# A Nanobody Against a DUF6124 Family Protein: Mutations at the Interface

The target is a DUF6124 family protein from Pseudomonas.

Target sequence: MYLPRQKNSSVRAGLSTEEALSNACEMLESAAVSAYDCTEYLEGSSRKQVMAVVQLFEMAQLLVEAALHRECPAA

Starting nanobody, numbered sequentially along the chain: EVQLVESGGGLVQAGESLRLSCAASGSSFRAFYMGWYRQPPGKQREGVAAIQRRGSTQYAESVKGRFAISKANAKNTVYLQMNSLRPEDTAVYYCKVFQGGTEYWGQGTQVTVSS

Folding the sequences together gives this model.
């Protein structure tokens, strides 16, 4: 199925789909980096648990980037 | 899965510069965190500089203003420009990449700064 028109649905007032996805990507990266920085103060199973959380943020960011690329190839 | 190769180390005089490179190979290089660490003789490994995927950088206080981390995403390579080198910068320098829940380390490159 081909959809030639722009996807203009705002996630909320004042945001385009492109802006919402771009903002989400930025937030996920910041969260991942902040969580990873915390692992410097952790060891053992606690460190492994936080690293697993970092991986979830990492994966979520990749999914958002894929969605963003699909919606806005030049972005 | 991710393999890291450091290069650019060597022997230099105090006040000189070196540029380290860390080339990453693998099917997907999408690290959130790429950094340089060093282990001085007889001491623990310590963080030197890091760069995030979006380009934000962090530095150890002892190297601020002298070292600069950068990356070339098209080449899967991270760099450390080390200016105004001092004897206390003598160490084995390692790059680290965190990707996919795993930390990857290079083999290390020796930097020796003589007075």
């Amino acid at each position: 199925m081909y959809l030639p028109r722009q996807k203009n649905s705002s996630v909320r007032a004042g945001l385009s789909t492109e802006e919402a996805l771009s903002n989400a990507c930025e937030m996920l990266e910041s969260a991942a980096v902040s969580a990873y920085d915390c692992t410097e103060y952790l060891e053992g199973s606690s460190r492994k648990q936080v690293m697993a959380v970092v991986q979830l943020f990492e994966m979520a960011q990749l999914l958002v980037e894929a969605a963003l690329h699909r919606e806005c190839p030049a972005a | 899965e991710v393999q890291l190769v450091e290069s650019g180390g060597g022997l230099v005089q105090a006040g000189e510069s070196l540029r380290l490179s860390c080339a990453a190979s693998g099917s997907s290089f999408r690290a959130f965190y790429m950094g340089w660490y060093r282990q001085p003789p007889g001491k623990q490994r310590e963080g030197v500089a890091a760069i995030q995927r979006r380009g934000s950088t962090q530095y150890a206080e002892s190297v601020k203003g002298r070292f600069a981390i950068s990356k070339a995403n098209a080449k899967n390579t991270v760099y450390l420009q080390m200016n105004s080198l001092r004897p206390e910068d003598t160490a084995v320098y390692y790059c680290k990449v965190f990707q996919g829940g795993t930390e990857y380390w290079g083999q290390g490159t020796q930097v020796t700064v003589s007075s």

The structures and the outcomes alike were computed, not measured: each mutation was judged by how a structure prediction model scored the mutant's interface against its parent's.

## 1. R54Y + G101R

The first mutant changed Arg54, in CDR2, to tyrosine and Gly101, in CDR3, to arginine. It underperformed the parent, here the starting nanobody, in silico. In the parent, Arg54 paired its positive charge with the target's Glu29 and also hydrogen-bonded to it through its backbone, while the backbone of Gly101 hydrogen-bonded to the target's Glu58. Neither new side chain could be placed reliably, so its contacts are unknown. One possible reason is size, since arginine put a long side chain where glycine had none. The two mutations were not separated, and the parent was kept.

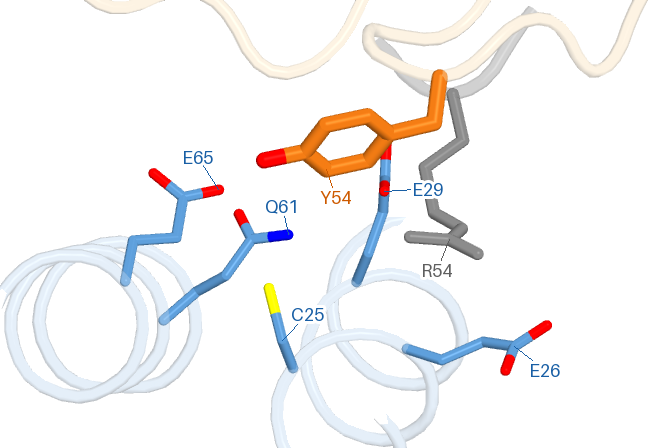
Close-up of R54Y, laid onto the parent's pose, with the old side chain in gray, the new one in orange and target residues Cys25, Glu26, Glu29, Gln61 and Glu65 in blue. In every panel, a dashed line is a polar contact in that particular model; the text counts only contacts that most of the models share.

## 2. F32L + G100L

This mutant carried leucine at two positions, replacing Phe32 in CDR1 and Gly100 in CDR3. In silico it outperformed the parent by a wide margin. Phe32 had lain against the target's Ala32, Glu58 and Gln61; Leu32 kept the first two and exchanged Gln61 for Val33. Leu100 kept the backbone hydrogen bonds of Gly100 to Gln55 and Glu58 and added side-chain contact with Glu58. Elsewhere, the binder's Arg30 gained a hydrogen bond to Gln61, while Arg53 lost its salt bridge with Glu65 and Arg54 its backbone bond to Glu29. Leucine, smaller than phenylalanine but still greasy, may suit the small nonpolar residues Ala32 and Val33. The share owed to each mutation is unknown. Both were carried forward in the new parent.

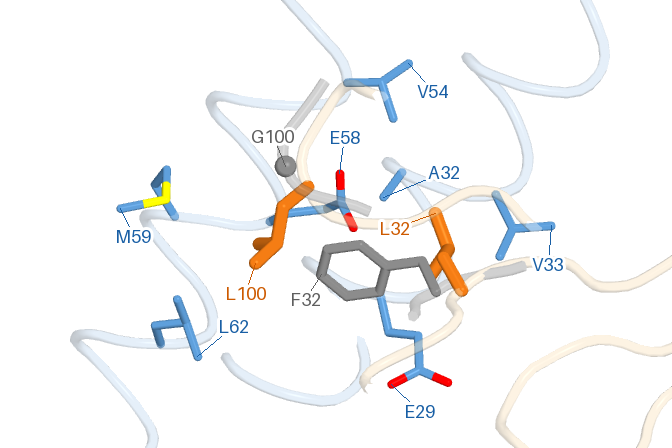
Close-up of F32L and G100L, with target residues Glu29, Ala32, Val33, Val54, Glu58, Met59 and Leu62.

## 3. Q52F + Q99E

Here Gln52 in CDR2 became phenylalanine and Gln99 in CDR3 became glutamate. The mutant underperformed badly in silico. Phe52 still touched the target's Val33, as Gln52 had, and residue 99 only grazed Glu58 before and after. The larger shifts were at neighboring binder residues: Arg30 lost its hydrogen bond to Gln61 and its contact with Leu62, and Leu32 lost Val33, although Arg54 regained its backbone bond to Glu29. Glu99 may have contributed by bringing a negative charge near the target's Glu58, but the pair leaves the cause open. The parent stayed in place.

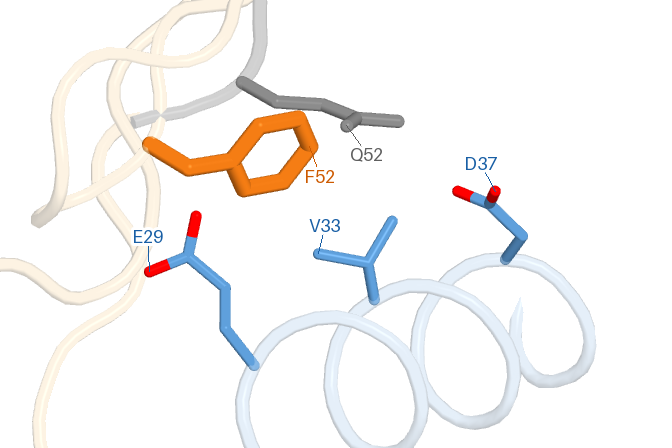
Close-up of Q52F, with target residues Glu29, Val33 and Asp37.

## 4. L32F + G101L

Position 32 returned to phenylalanine, and Gly101 became leucine. Predicted performance fell far below the parent's. Leu32 had been resting against the target's Ala32, Val33 and Glu58, and the backbone of Gly101 had been bonded to Glu58. The model gave no trustworthy position for either replacement, so what became of these contacts cannot be read. Both changes added bulk, which may have been poorly tolerated at one site or both. The parent, with Leu32 and Gly101, was retained.

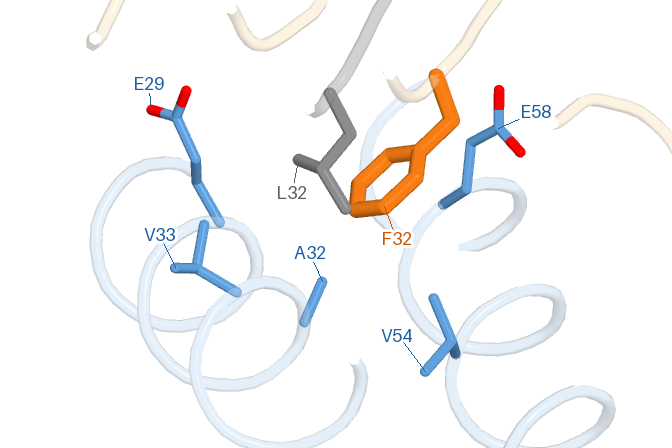
Close-up of L32F, with target residues Glu29, Ala32, Val33, Val54 and Glu58.

## 5. L32F + Q52G

Phenylalanine appeared again at position 32, this time alongside glycine in place of Gln52. This mutant, too, underperformed by a large margin in silico. The parent's Gln52 lay against the target's Val33, close to where Leu32 also made contact. Once more the new residues were not placed with confidence. Glycine has no side chain with which to replace Gln52's contact, which may be part of the loss. Phe32 had now fared poorly twice against a Leu32 parent, but each time with a partner, so its own effect was still not isolated. Neither mutation was kept.

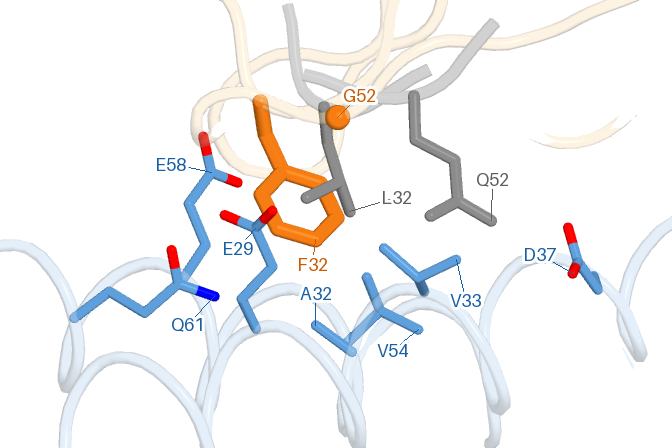
Close-up of L32F and Q52G, with target residues Glu29, Ala32, Val33, Asp37, Val54, Glu58 and Gln61.

## 6. L100N

A single mutation changed Leu100, in CDR3, to asparagine. The mutant underperformed its parent in silico. Leu100 had touched the target's Glu58 with its side chain and hydrogen-bonded through its backbone to both Gln55 and Glu58. Asn100 kept only the backbone bond to Glu58. The mutant did gain a salt bridge from Arg53 to Glu58 and a backbone bond from Arg54 to Glu29, but these did not make up the difference. Asparagine is shorter and more polar, so the loss of leucine's nonpolar bulk is a likely reason. With no second mutation involved, this result favors leucine over asparagine here, and Leu100 stayed.

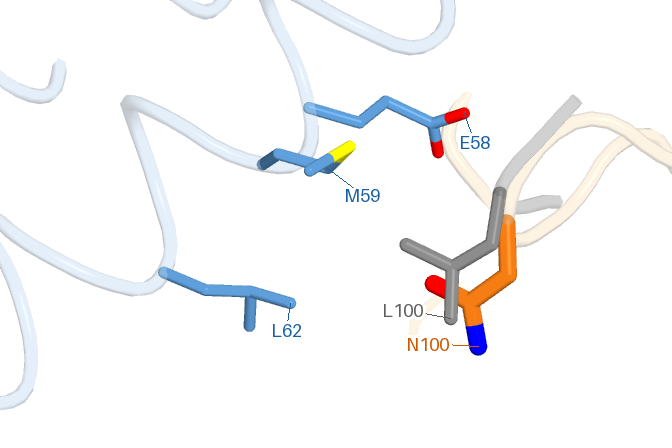
Close-up of L100N, with target residues Glu58, Met59 and Leu62.

## 7. E103K

Glu103, near the end of CDR3, was changed to lysine, reversing its charge. In silico the mutant fell far short of the parent. Glu103 had formed a salt bridge with the target's Arg47, hydrogen-bonded to Tyr36, and lain against Tyr36 and Met51. The lysine could not be placed with confidence. Charge offers a simple inference: lysine cannot pair with Arg47 and would be expected to repel it. Glu103 was kept.

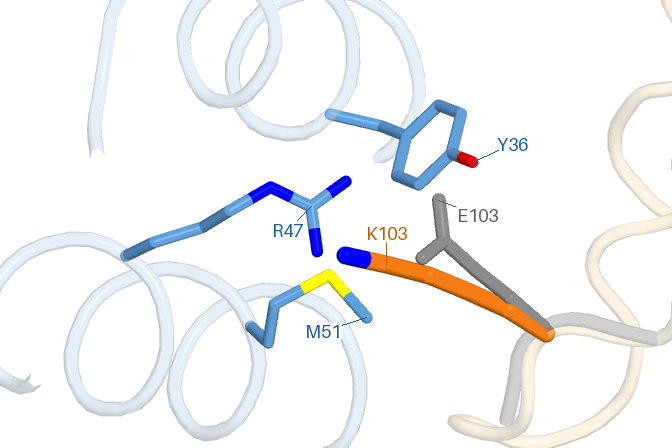
Close-up of E103K, laid onto the parent's pose, with target residues Tyr36, Arg47 and Met51.

## 8. Y33I

Tyr33, in CDR1, was replaced by isoleucine. The mutant matched its parent in silico, with no clear difference either way. Both side chains rested against the target's Tyr36, and no other contact changed. An aromatic ring therefore seems unnecessary at this position, perhaps because isoleucine also offers a nonpolar surface to Tyr36. Without a gain, the mutation was not adopted, and Tyr33 remained.

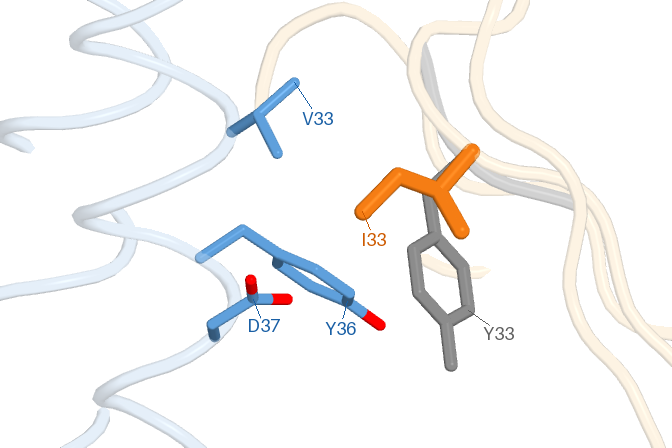
Close-up of Y33I, with target residues Val33, Tyr36 and Asp37.

## 9. K96N + L100R

Two CDR3 residues changed together: Lys96 to asparagine and Leu100 to arginine. The mutant underperformed heavily in silico. Lys96 had hydrogen-bonded to the target's Tyr36 and formed a salt bridge with Glu40, despite sitting near the like-charged Arg47. Asn96 kept the bond to Tyr36 but lost the salt bridge. Arg100 kept the backbone bond to Glu58 but lost the one to Gln55, along with leucine's side-chain contact. Around them, Arg30 let go of Gln61 and Leu62, and Arg53 of Glu29, while Arg54 gained contact with Cys25 and a backbone bond to Glu29. The missing positive charge opposite Glu40 may have mattered, though Arg100 could equally be responsible. The parent was unchanged.

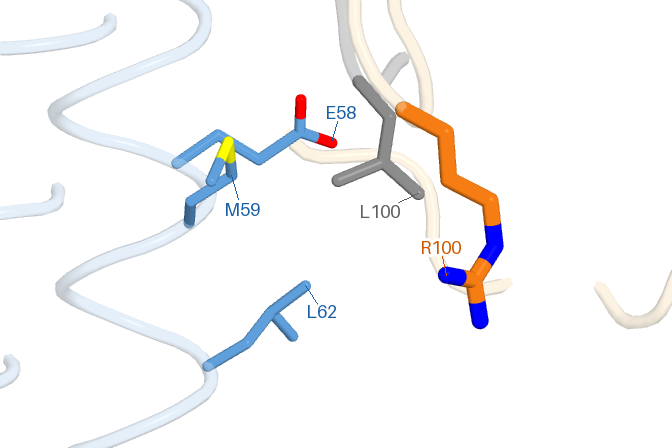
Close-up of L100R, with target residues Glu58, Met59 and Leu62.

## 10. Q52R

Gln52, in CDR2, became arginine. This mutant outperformed its parent in silico. Arg52 kept the contact with the target's Val33 and added a salt bridge with Asp37. The likely reason is charge: neutral glutamine could not form such a pair, whereas arginine could. As the only mutation made, Q52R accounts for the predicted gain, and it joined F32L and G100L in the new parent.

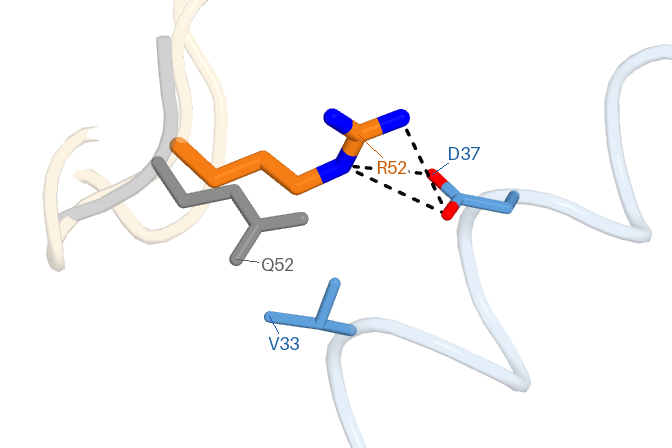
Close-up of Q52R, with target residues Val33 and Asp37.

## 11. Y33R

Position 33 in CDR1 was revisited, with tyrosine replaced by arginine. In silico the mutant underperformed by a large margin. Arg33 still lay against the target's Tyr36 and even formed a salt bridge with Asp37, so its own contacts do not explain the drop. Nearby, Arg30 lost its hydrogen bond to Gln61, Leu32 touched Glu29, and Glu103 came near the like-charged Glu40. One inference is that Asp37 was already paired with Arg52, so a second arginine brought repulsion between like charges. Tyr33 was kept.

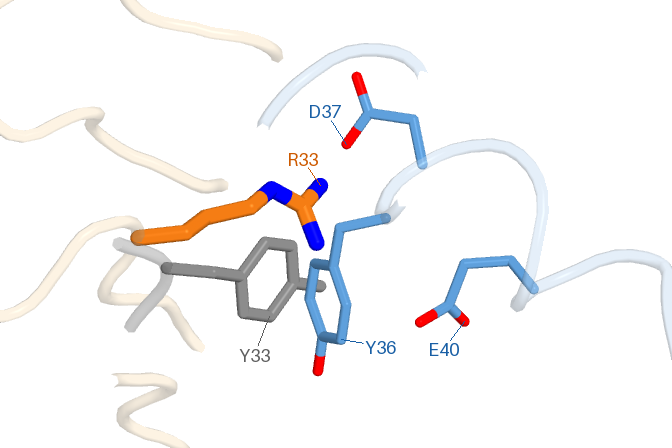
Close-up of Y33R, with target residues Tyr36, Asp37 and Glu40.

## 12. L32G

Leu32 was cut back to glycine, with nothing else altered. The mutant performed far worse than its parent in silico. Leu32 had rested against the target's Ala32 and Val33. The model was unsure where to put the mutated residue, but glycine has no side chain with which to restore that nonpolar contact, which probably explains much of the loss. Leu32 stayed in the parent.

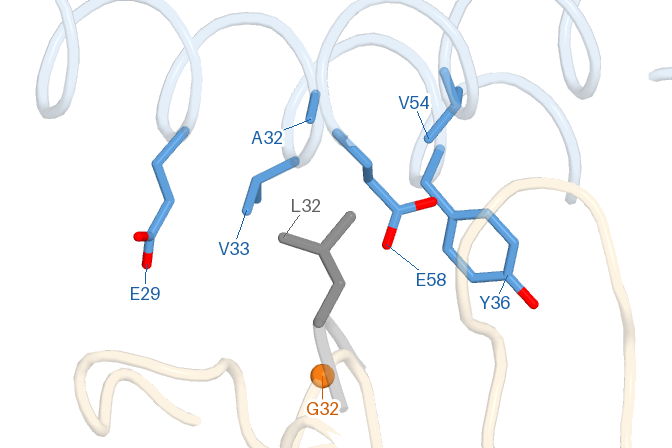
Close-up of L32G, laid onto the parent's pose, with target residues Glu29, Ala32, Val33, Tyr36, Val54 and Glu58.

## 13. F98Y + G101N

In CDR3, Phe98 became tyrosine and Gly101 became asparagine. The mutant underperformed in silico. Tyr98 kept every contact of Phe98, with the target's Tyr36, Met51, Val54 and Glu58, and added a hydrogen bond to Glu58. Asn101, however, lost glycine's backbone bond to Glu58 and touched Gln55 instead. Arg30 also lost its bond to Gln61, and Glu103 moved near Glu40. The lost backbone bond is a plausible contributor, but the mutations were not tested apart. Neither was carried forward.

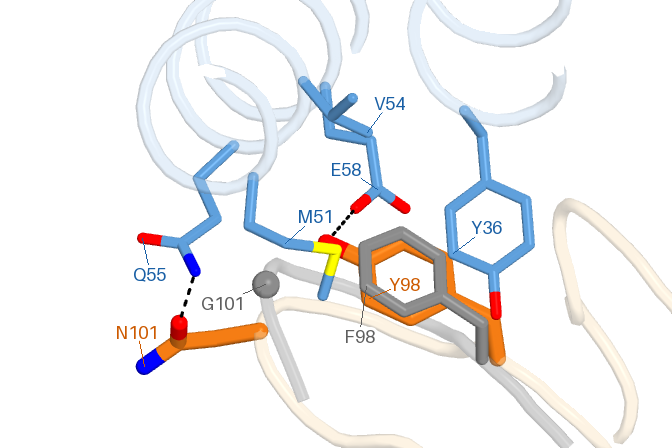
Close-up of F98Y and G101N, with target residues Tyr36, Met51, Val54, Gln55 and Glu58.

## 14. R54G + F98E

Arg54 in CDR2 became glycine, and Phe98 in CDR3 became glutamate. The mutant outperformed its parent in silico. On paper, much was given up: Arg54's salt bridge with the target's Glu29, and Phe98's contacts with Met51 and Val54. Glu98 still touched Tyr36 but sat near the like-charged Glu58. In return, Gly54 formed a backbone bond to Glu29, and Arg53 gained a salt bridge with Glu58. That new charge pair may have helped, yet the contacts do not fully explain the gain, nor show which mutation produced it. Both entered the new parent.

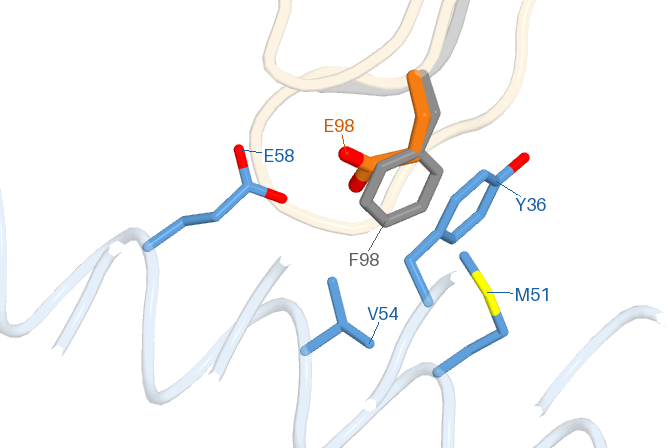
Close-up of F98E, with target residues Tyr36, Met51, Val54 and Glu58.

## 15. L32A

Leu32 was shortened to alanine as a single mutation. The mutant underperformed its parent in silico. Where leucine had lain against the target's Ala32, Val33 and Glu58, alanine only skimmed Glu58. Arg53 lost its salt bridges with Glu29 and Glu58, while Leu100 picked up contact with Met59. Alanine is nonpolar but small, so it was probably too short to fill leucine's role. The parent kept Leu32.

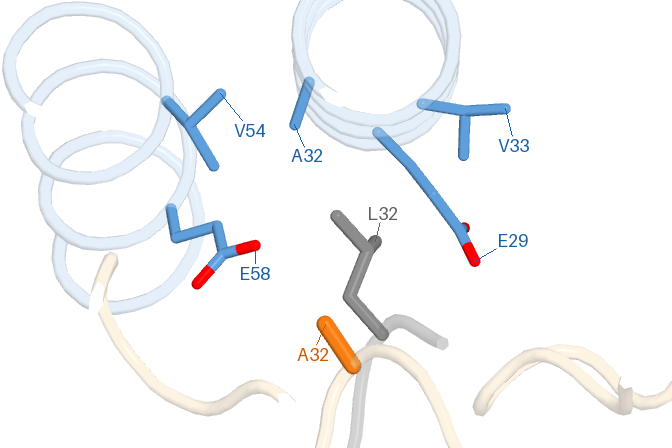
Close-up of L32A, with target residues Glu29, Ala32, Val33, Val54 and Glu58.

## 16. E98F + L100G

Glu98 went back to phenylalanine and Leu100 back to glycine. In silico the mutant underperformed by a wide margin. Phe98 recovered contact with the target's Met51 and Val54, kept Tyr36, and removed the negative charge near Glu58. Gly100 retained only slight contact with Gln55 and Glu58, losing leucine's backbone bonds to both and its side-chain contact with Glu58 and Leu62. Arg30 also lost its bond to Gln61. The loss of leucine's nonpolar side chain is a reasonable suspect, but the effect of E98F alone remains unknown. The parent stood.

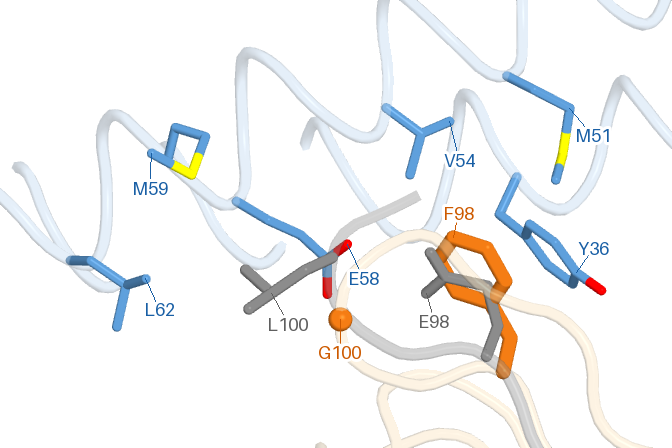
Close-up of E98F and L100G, with target residues Tyr36, Met51, Val54, Glu58, Met59 and Leu62.

## The final design

The best design was therefore the parent from mutant 14, carrying F32L, Q52R, R54G, F98E and G100L. In silico it outperformed the starting nanobody by a wide margin.

Final sequence: EVQLVESGGGLVQAGESLRLSCAASGSSFRALYMGWYRQPPGKQREGVAAIRRGGSTQYAESVKGRFAISKANAKNTVYLQMNSLRPEDTAVYYCKVEQLGTEYWGQGTQVTVSS

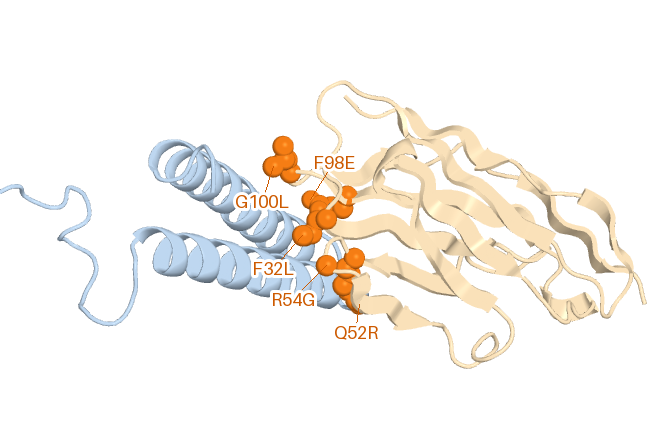
The whole final complex, with the target in pale blue, the binder in pale orange and the side chains that differ from the start as orange spheres.

## What this target wants from a binder

The predictions favor a medium-sized nonpolar side chain at binder position 32, against the target's Ala32 and Val33. Leucine was preferred to alanine and glycine in single mutations; phenylalanine also fared worse, though only in company. Position 100 likewise favored leucine over asparagine, while arginine and glycine did poorly in paired mutants.

Charge should match the target's. Arginine at 52 suited Asp37, and glutamate at 103 suited Arg47, where lysine is best avoided. Lysine at 96 faced Glu40, but its value was tested only alongside another change. Position 33 accepted tyrosine or isoleucine against Tyr36, but not arginine.

Glycine at 101 is the cautious choice: arginine, leucine and asparagine all appeared in weaker mutants, though never alone. Glycine at 54 and glutamate at 98 were favored together, and their separate merits remain open.